# Reshaping a helical minibinder against a SleB domain protein

A phenylalanine just after the target's N-terminal methionine marked one edge of a largely nonpolar site, built mostly from helices and bordered by serines, an asparagine and a glutamate. The target was a cell wall hydrolase SleB domain-containing protein from Caudoviricetes, and the binder was an 83-residue miniprotein. All structures here were modelled, so every effect on binding is a prediction, not a measurement.

Target sequence: MFVEAILWLSLNVHHESRGEPFECQVAVAEVTMRRVDSSYYPSTVKDVVLQPKQFSWTIGKENPADHSIITFTDALAALEGYSNYLSGNTITSTELHYARKEVDNYWTRKMHKTYACGNHQFYDNGGRP

Starting binder: MAEGLSEEERRAIARIYEMFLRLIPEEVKRFAKDPSPSNRRKIKFLMELFEEVVREHKKNFPDVDVNPLVREMEELIREFERR

In silico complex, binder last:
């Protein structure tokens, strides 16, 4: 169901990339969809977004689905990221991870830096999570 | 989709559906200006999504009239298909 996927994608874009350039918001949506398509992750947008320890904004919430916060920009970025992914004409390529550029930890040092925009650095790990 | 949701959640979803019904035609217009094979695939997806959102909206919120937005999209599709 496209509608449920777009609703959850919009919500994740809001929390993960608010204040970033539009292209970063689209890239976050693309990575979310790439996870859905990957055998290493759950097969729905909702379950990918709610996967434990993946998106900190979901921690400790009984009702994380507060759709009322979704802005016009969030919805537009989700639509573009979804359509980019389905069409194969994406900003990102194989990335399954991103972090803010100042983050320096075990996996950011191990994985390969690729696309970057605003304050986000995207990472590829050879197609693996 | 609306099953098991609070009244507040249902109203939020209705607002989002209406936002998509307004956004999708604008995205179709944008991609139609440069109808590469990739942009044509995006337009096809957007048309299918629009139809799904209309169906869900009518199913879940039958008292709200979205037909003006549907007619706007239908006119846009006819213009695009004539090019």
């Amino acid at each position: 169901m496209f509608v449920e996927a777009i609703l959850w994608l919009s919500l994740n874009v809001h929390h993960e990339s608010r204040g970033e350039p539009f292209e970063c918001q689209v890239a976050v949506a693309e990575v979310t969809m790439r996870r859905v398509d990957s055998s290493y992750y759950p097969s729905t947008v909702k379950d990918v977004v709610l996967q434990p320890k993946q998106f900190s904004w979901t921690i400790g919430k009984e009702n994380p689905a507060d759709h009322s916060i979704i802005t016009f920009t969030d919805a537009l970025a989700a639509l573009e990221g979804y359509s980019n992914y389905l069409s194969g004409n994406t900003i990102t390529s194989t990335e399954l991870h991103y972090a803010r550029k100042e983050v320096d930890n075990y996996w950011t040092r191990k994985m390969h830096k690729t696309y970057a925009c605003g304050n986000h650095q995207f990472y590829d790990n050879g197609g693996r999570p | 989709m609306a099953e098991g949701l609070s009244e507040e959640e249902r109203r939020a979803i209705a607002r989002i559906y209406e936002m998509f019904l307004r956004l999708i035609p604008e995205e179709v217009k944008r991609f139609a200006k440069d109808p590469s094979p990739s942009n044509r695939r995006k337009i096809k997806f957007l048309m299918e999504l629009f139809e799904e959102v209309v169906r869900e909206h009518k199913k879940n919120f039958p008292d709200v009239d979205v037909n003006p937005l549907v007619r706007e999209m239908e006119e846009l599709i006819r213009e695009f298909e004539r090019r």

The binder met the site with two helices. Helix 1 lay across target H67 to E80 and also reached V3, I6 and L7. Helix 2 spanned the target's N-terminus and its Y82 to S87 segment. Each step was compared with the reference, meaning the best design so far, initially the starting binder. Substitutions always refer to the binder.

## Step 1: M19W+E52F

Binder M19 rested against target T71 and F72. E52 lay along target M1, F2 and V3, hydrogen bonding to the backbone of the latter two. With both replaced by aromatics, predicted binding was weaker, and the model could not place the binder reliably. Phenylalanine cannot accept those hydrogen bonds, and tryptophan may have been too bulky, but the two effects were not separated.

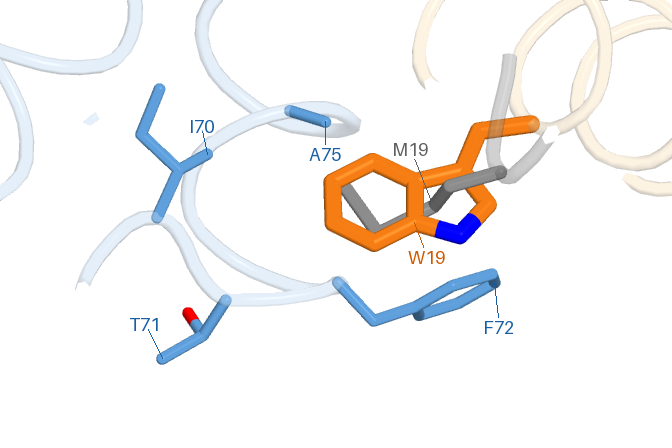
M19W beside target I70, T71, F72 and A75, with the old side chain gray, the new one orange and target residues blue. The close-ups each come from a single predicted structure, whose polar contacts are dashed; the description keeps to bonds found in a majority of the models.

## Step 2: M1Y+L23M+E27N

The binder's own M1 touched target E4 and L7. L23 sat against target F72, A75 and L79, while E27 touched L76 near the like charge of E80. The variant was expected to be a much weaker binder, and its position was uncertain. Any relief of charge repulsion was apparently outweighed, perhaps because flexible methionine fitted the nonpolar patch less well than leucine.

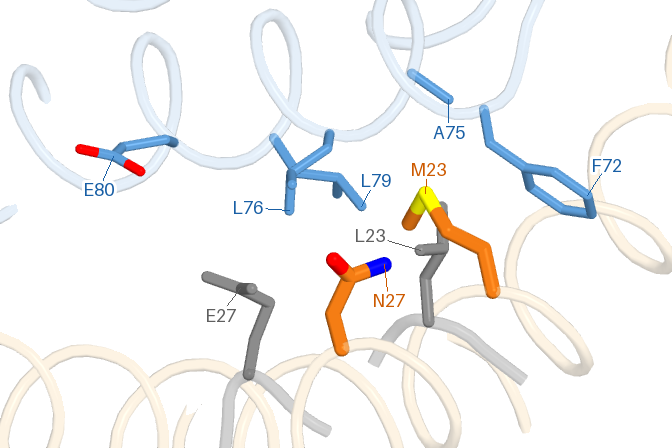
L23M+E27N with target F72, A75, L76, L79 and E80.

## Step 3: R41I+E56I

On helix 2, R41 hydrogen bonded to the backbone of target S87, and E56 only grazed target M1 and V3. The modelled interaction became far weaker, with no dependable binding arrangement. Isoleucine cannot supply arginine's hydrogen bond, and its β-branched shape is less comfortable in a helix, so either substitution could have contributed.

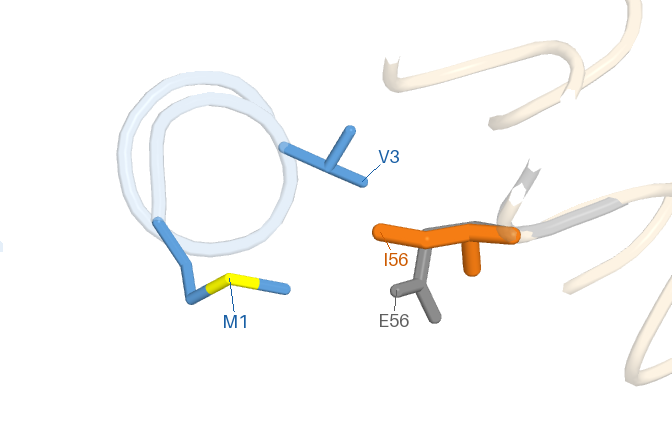
E56I near target M1 and V3, with the variant laid onto the reference's pose.

## Step 4: A12G+I16K+R30S

Binder A12 touched target H67 and S68, I16 fitted among L7, H67 and I70, and R30 formed a salt bridge with E80. Predicted binding was sharply reduced, and no trustworthy complex emerged. Each substitution carried a plausible cost: glycine destabilizes helices, lysine brought charge to a mostly nonpolar contact, and serine could not replace the salt bridge.

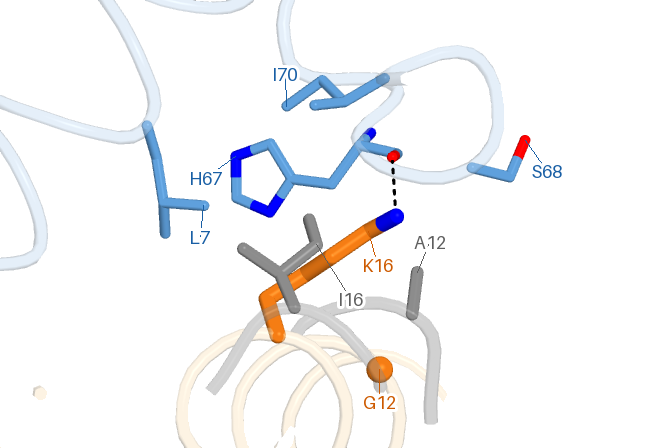
I16K+A12G with target L7, H67, S68 and I70.

## Step 5: Y17H+F20L+L23Y

Binder Y17 contacted target V3, F20 bridged I6, A75 and L79, and L23 lay next to it against F72, A75 and L79. By the model, this variant was much less likely to bind, and its placement was unresolved. Shrinking one central side chain while enlarging its neighbour probably spoiled the fit, although Y17H may also have mattered.

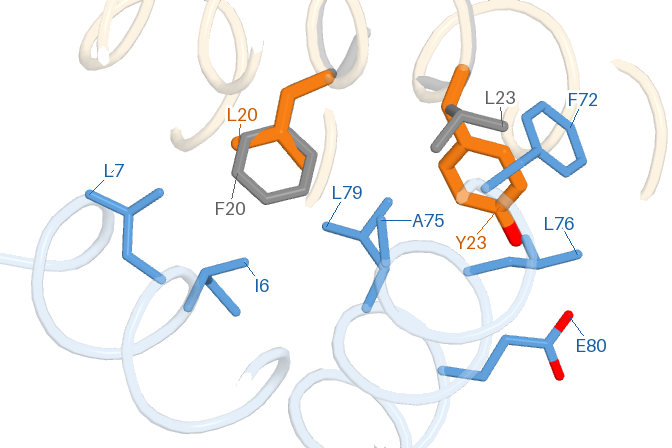
F20L+L23Y, laid onto the reference's pose, with target I6, L7, F72, A75, L76, L79 and E80.

## Step 6: R15K+K42R+E52Y

Binder R15 brushed target S68. K42 lay against target S83 and S87 and hydrogen bonded to N84, while E52 held the N-terminal backbone. Predicted binding was much weaker, without a settled pose. As in step 1, an aromatic had displaced E52, which suggested that its backbone hydrogen bonds mattered. The exchanges of arginine and lysine preserved charge but altered shape, so they remained possible causes.

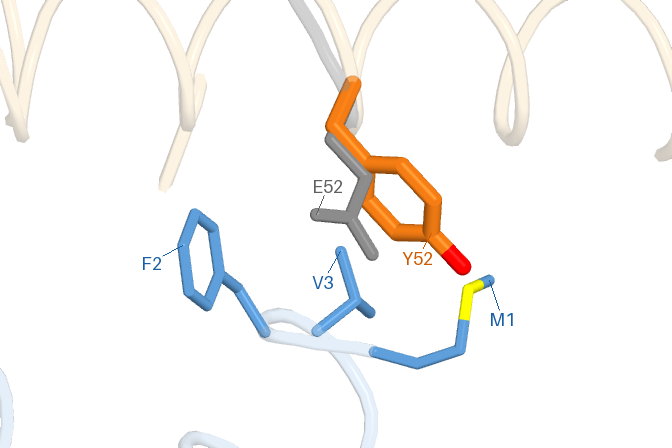
E52Y near target M1, F2 and V3, with the variant laid onto the reference's pose.

## Step 7: L23Y+R41E

These substitutions replaced the leucine against target F72, A75 and L79 and the arginine bonded to the S87 backbone. The modelled interaction got weaker, and the binder's location was again in doubt. Tyrosine may have crowded the patch, while glutamate reversed the charge and removed a hydrogen bond donor. The starting binder remained the reference.

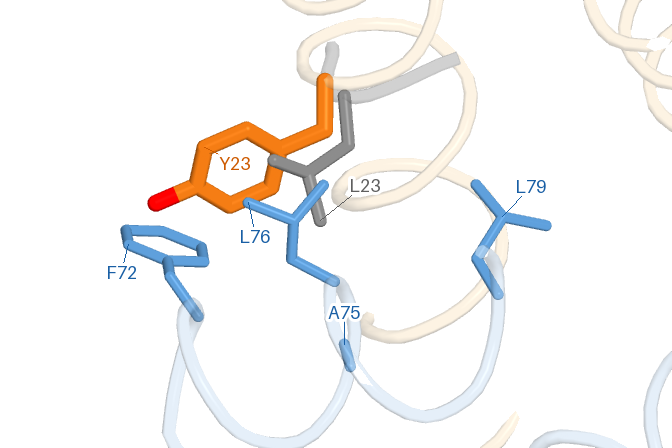
L23Y with target F72, A75, L76 and L79.

## Step 8: R22A+L46Y

Neither R22 on helix 1 nor L46 on helix 2 made a persistent contact with the target. Predicted binding was greatly improved, and both substitutions were carried forward.

A22 still made no lasting contact, but Y46 lay against target L79 and S83, hydrogen bonding to S83 and to the L79 backbone. Tyrosine suits such a boundary between nonpolar and polar surface because it offers both a ring and a hydroxyl. That was an appealing explanation, though this step could not distinguish it from an indirect effect of the helix-favoring alanine.

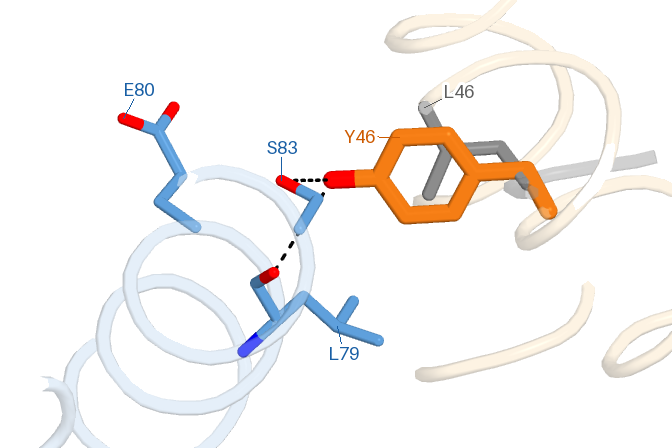
L46Y with target L79, E80 and S83.

## Step 9: M19Q

This single substitution replaced the methionine against target T71 and F72 with a polar side chain of similar length. The design was expected to be a far weaker binder, and the model found no convincing placement for it. The loss could be assigned to position 19, where an amide was probably a poor partner for the F72 ring.

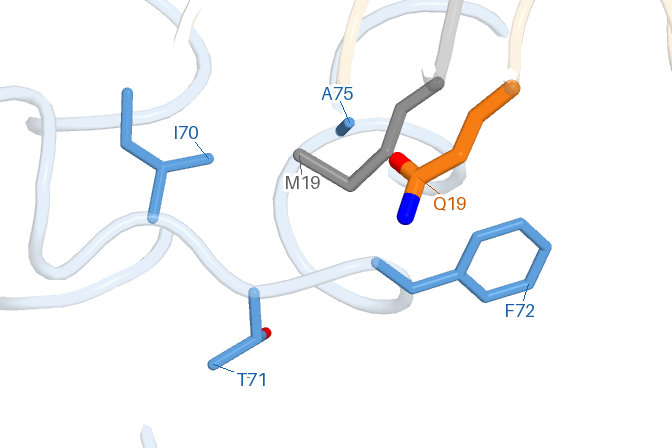
M19Q with target I70, T71, F72 and A75.

## Step 10: I13R

Binder I13 made only a glancing contact with target H67. With arginine there, predicted binding was stronger, and the variant became the reference. R13 formed a salt bridge with target E4 and lay against L7, which binder Y17 now also reached. Arginine probably suited this edge because its long stem could cover nonpolar surface while its tip met an acid.

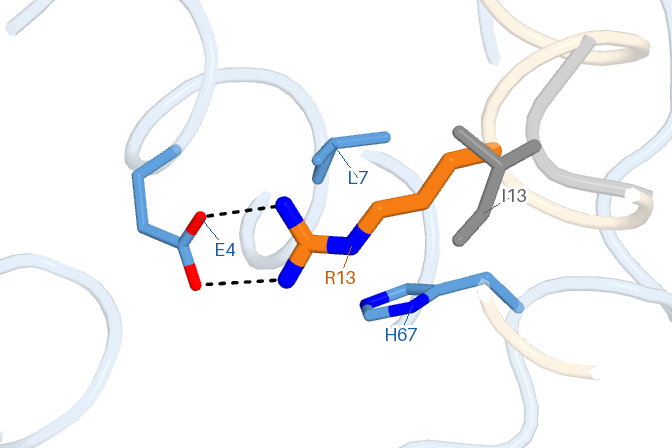
I13R with target E4, L7 and H67.

## Step 11: Y46L

This reversion removed the tyrosine that touched and hydrogen bonded to target L79 and S83. Predicted binding was essentially unchanged, and the reference kept Y46.

L46 scarcely reached target L79, while binder E56 gained contact with V3. The tyrosine's hydrogen bonds were thus dispensable in this background, so the gain in step 8 could not safely be credited to them. R22A may have contributed, or R13 may have compensated for their loss.

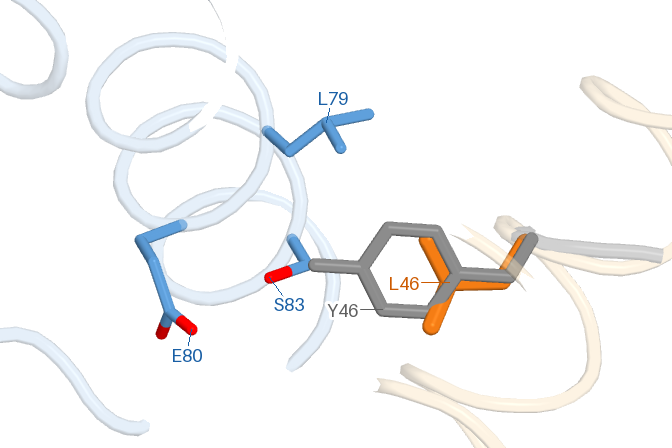
Y46L with target L79, E80 and S83.

## Step 12: R13I+R15W+Y17S

In the reference, R13 paired with target E4 and touched L7, R15 hydrogen bonded to the backbone of S68 and I70, and Y17 covered V3 and L7. By the model, the variant was less likely to bind.

I13 touched target M1, V3 and E4, W15 lay against H67 and I70, and S17 hardly reached V3. Binder E9 gained contacts with target W8 but approached the like charge of E4, and binder F20 lost L79. Helix 1 seemed to have shifted as its polar links disappeared.

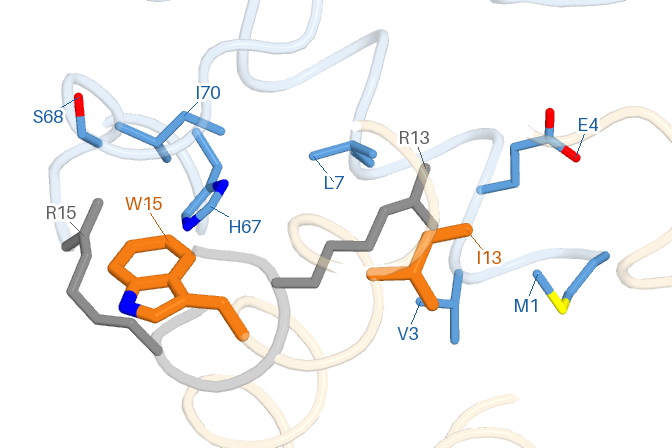
R13I+R15W with target M1, V3, E4, L7, H67, S68 and I70.

## Step 13: R15Y+R41Y

Both arginines bonded to target backbone, R15 at S68 and I70 and R41 at S87. Replacing them left predicted binding greatly reduced.

Y15 kept only the bond to target I70, and Y41 touched L86 and S87 without hydrogen bonding. Binder M19 gained target A75, but F20 lost L79 and L23 lost L76. Rigid rings at the edges may have disturbed the central fit.

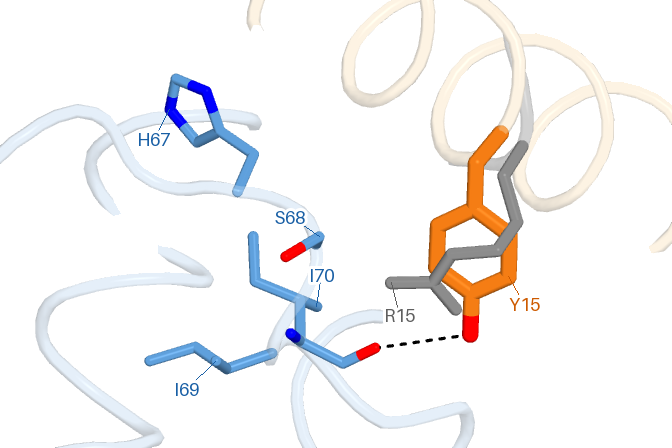
R15Y with target H67, S68, I69 and I70.

## Step 14: E26F+R41K+V53F

Binder E26 had no consistent target contact, R41 touched and hydrogen bonded to target S87, and V53 just skimmed V3. The modelled interaction got stronger, and all three substitutions entered the reference.

F53 now covered target V3 and I6, and binder E56 also reached V3. K41 stayed against S87 without the hydrogen bond, while F26 made no regular contact. Fuller nonpolar coverage by F53 was a plausible cause, though it was not isolated. The gain came despite losing the R13 salt bridge to target E4, the R15 bond to I70 and the A12 contact with S68.

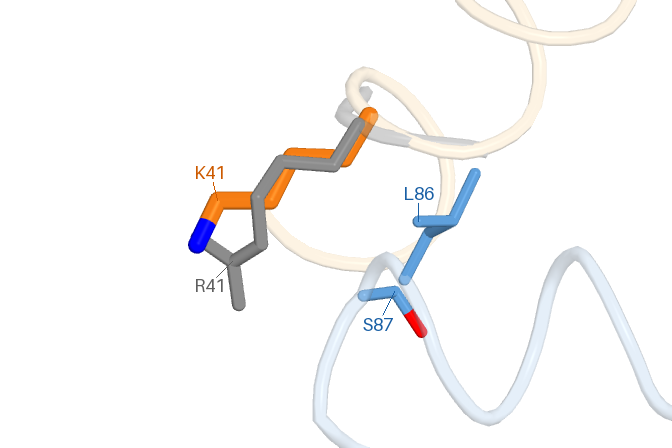
R41K with target L86 and S87.

## Step 15: M19I+L23V+I24F

Binder M19 contacted target T71, F72 and A75, L23 contacted F72, A75 and L79, and I24 touched L79. Predicted binding was far weaker.

I19 only grazed its neighbours, V23 touched F72 and L76 but lost A75 and L79, and F24 remained on L79. Binder F26 gained target F72 and L76, whereas K42 lost its packing against S83 and S87. The shorter, β-branched residues may have lacked reach, though I24F could also have been responsible.

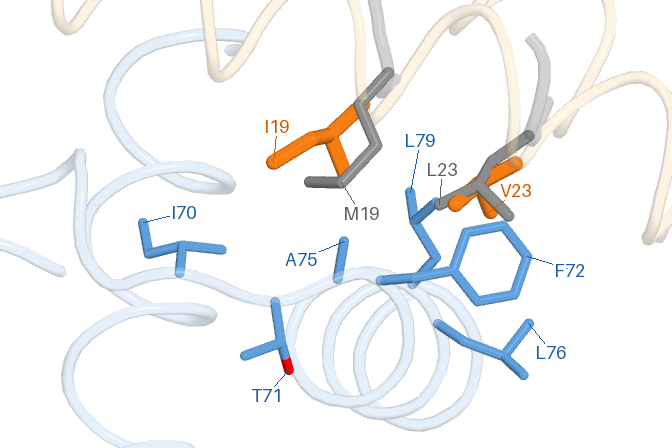
L23V+M19I with target I70, T71, F72, A75, L76 and L79.

## Step 16: F20W+Y46Q

Binder F20 sat among target I6, L7, A75 and L79, while Y46 engaged L79 and S83. The variant was much less likely to bind, by the model, and could not be positioned with confidence. Since leucine had been tolerated at 46, an oversized tryptophan at 20 was the likelier cause, although glutamine might have carried its own penalty.

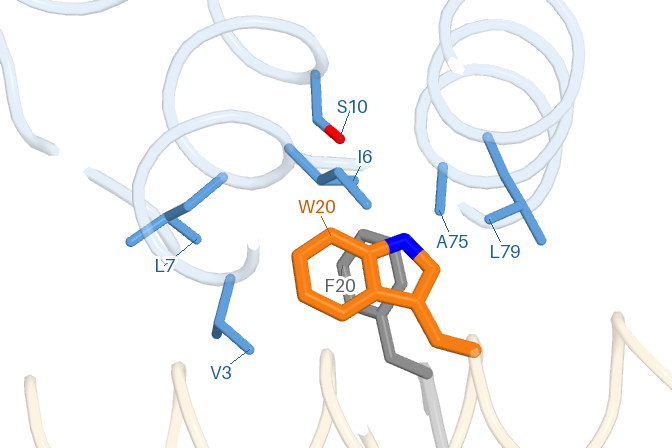
F20W with target V3, I6, L7, S10, A75 and L79.

## Step 17: I24F

Here the isoleucine touching target L79 was replaced alone. Predicted binding was strongly reduced. F24 still touched L79, but binder I16 lost target I70, E48 lost F2, and E52 lost its packing against M1. These distant losses suggested that the larger ring displaced the helices. This substitution could also have accounted for much of the decline in step 15.

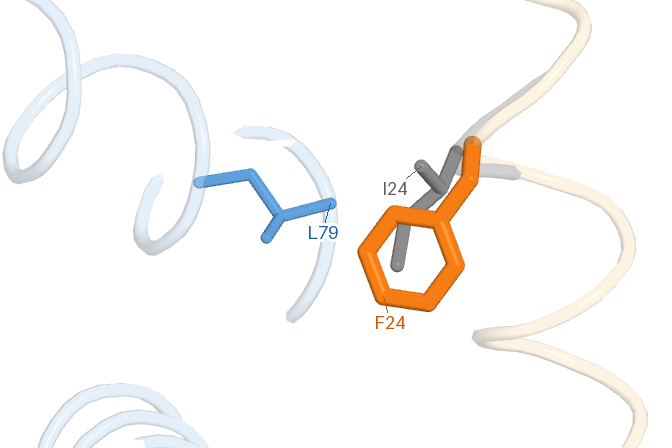
I24F beside target L79.

## The final design

The best design came from step 14 and carried I13R+R22A+E26F+R41K+L46Y+V53F. It was expected to be a much stronger binder than the start, and its interface was modelled with confidence.

Final binder: MAEGLSEEERRARARIYEMFLALIPFEVKRFAKDPSPSNRKKIKFYMELFEEFVREHKKNFPDVDVNPLVREMEELIREFERR

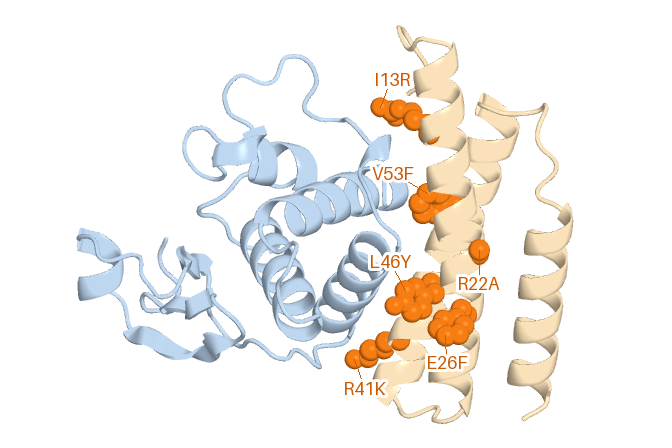
The final complex, with the target pale blue, the binder pale orange and side chains that differ from the start as orange spheres.

## What this target wants from a binder

The predictions favored a closely fitted nonpolar centre: binder I16, M19, F20, L23 and I24 against target I6, L7, I70, F72, A75 and L79. Single substitutions argued most clearly against glutamine at 19 and phenylalanine at 24. Combined substitutions also cautioned against charge at 16 and changes of shape at 20 and 23.

On helix 2, the favored design placed F45, L49 and F53 over target F2, V3 and I6, with E52 accepting hydrogen bonds from the N-terminal backbone. Every variant with an aromatic at 52 had weaker predicted binding. Position 46 accepted tyrosine or leucine.

At the rim, the predictions favored long, basic side chains. Arginine at 13 helped on its own, although it ended against target H67 rather than E4. Binder R30 paired with target E80, and K41 and K42 lay along the S83 to S87 segment. Variants with aromatics at 15, or with isoleucine, glutamate or tyrosine at 41, all fared worse in the model, though always alongside other substitutions.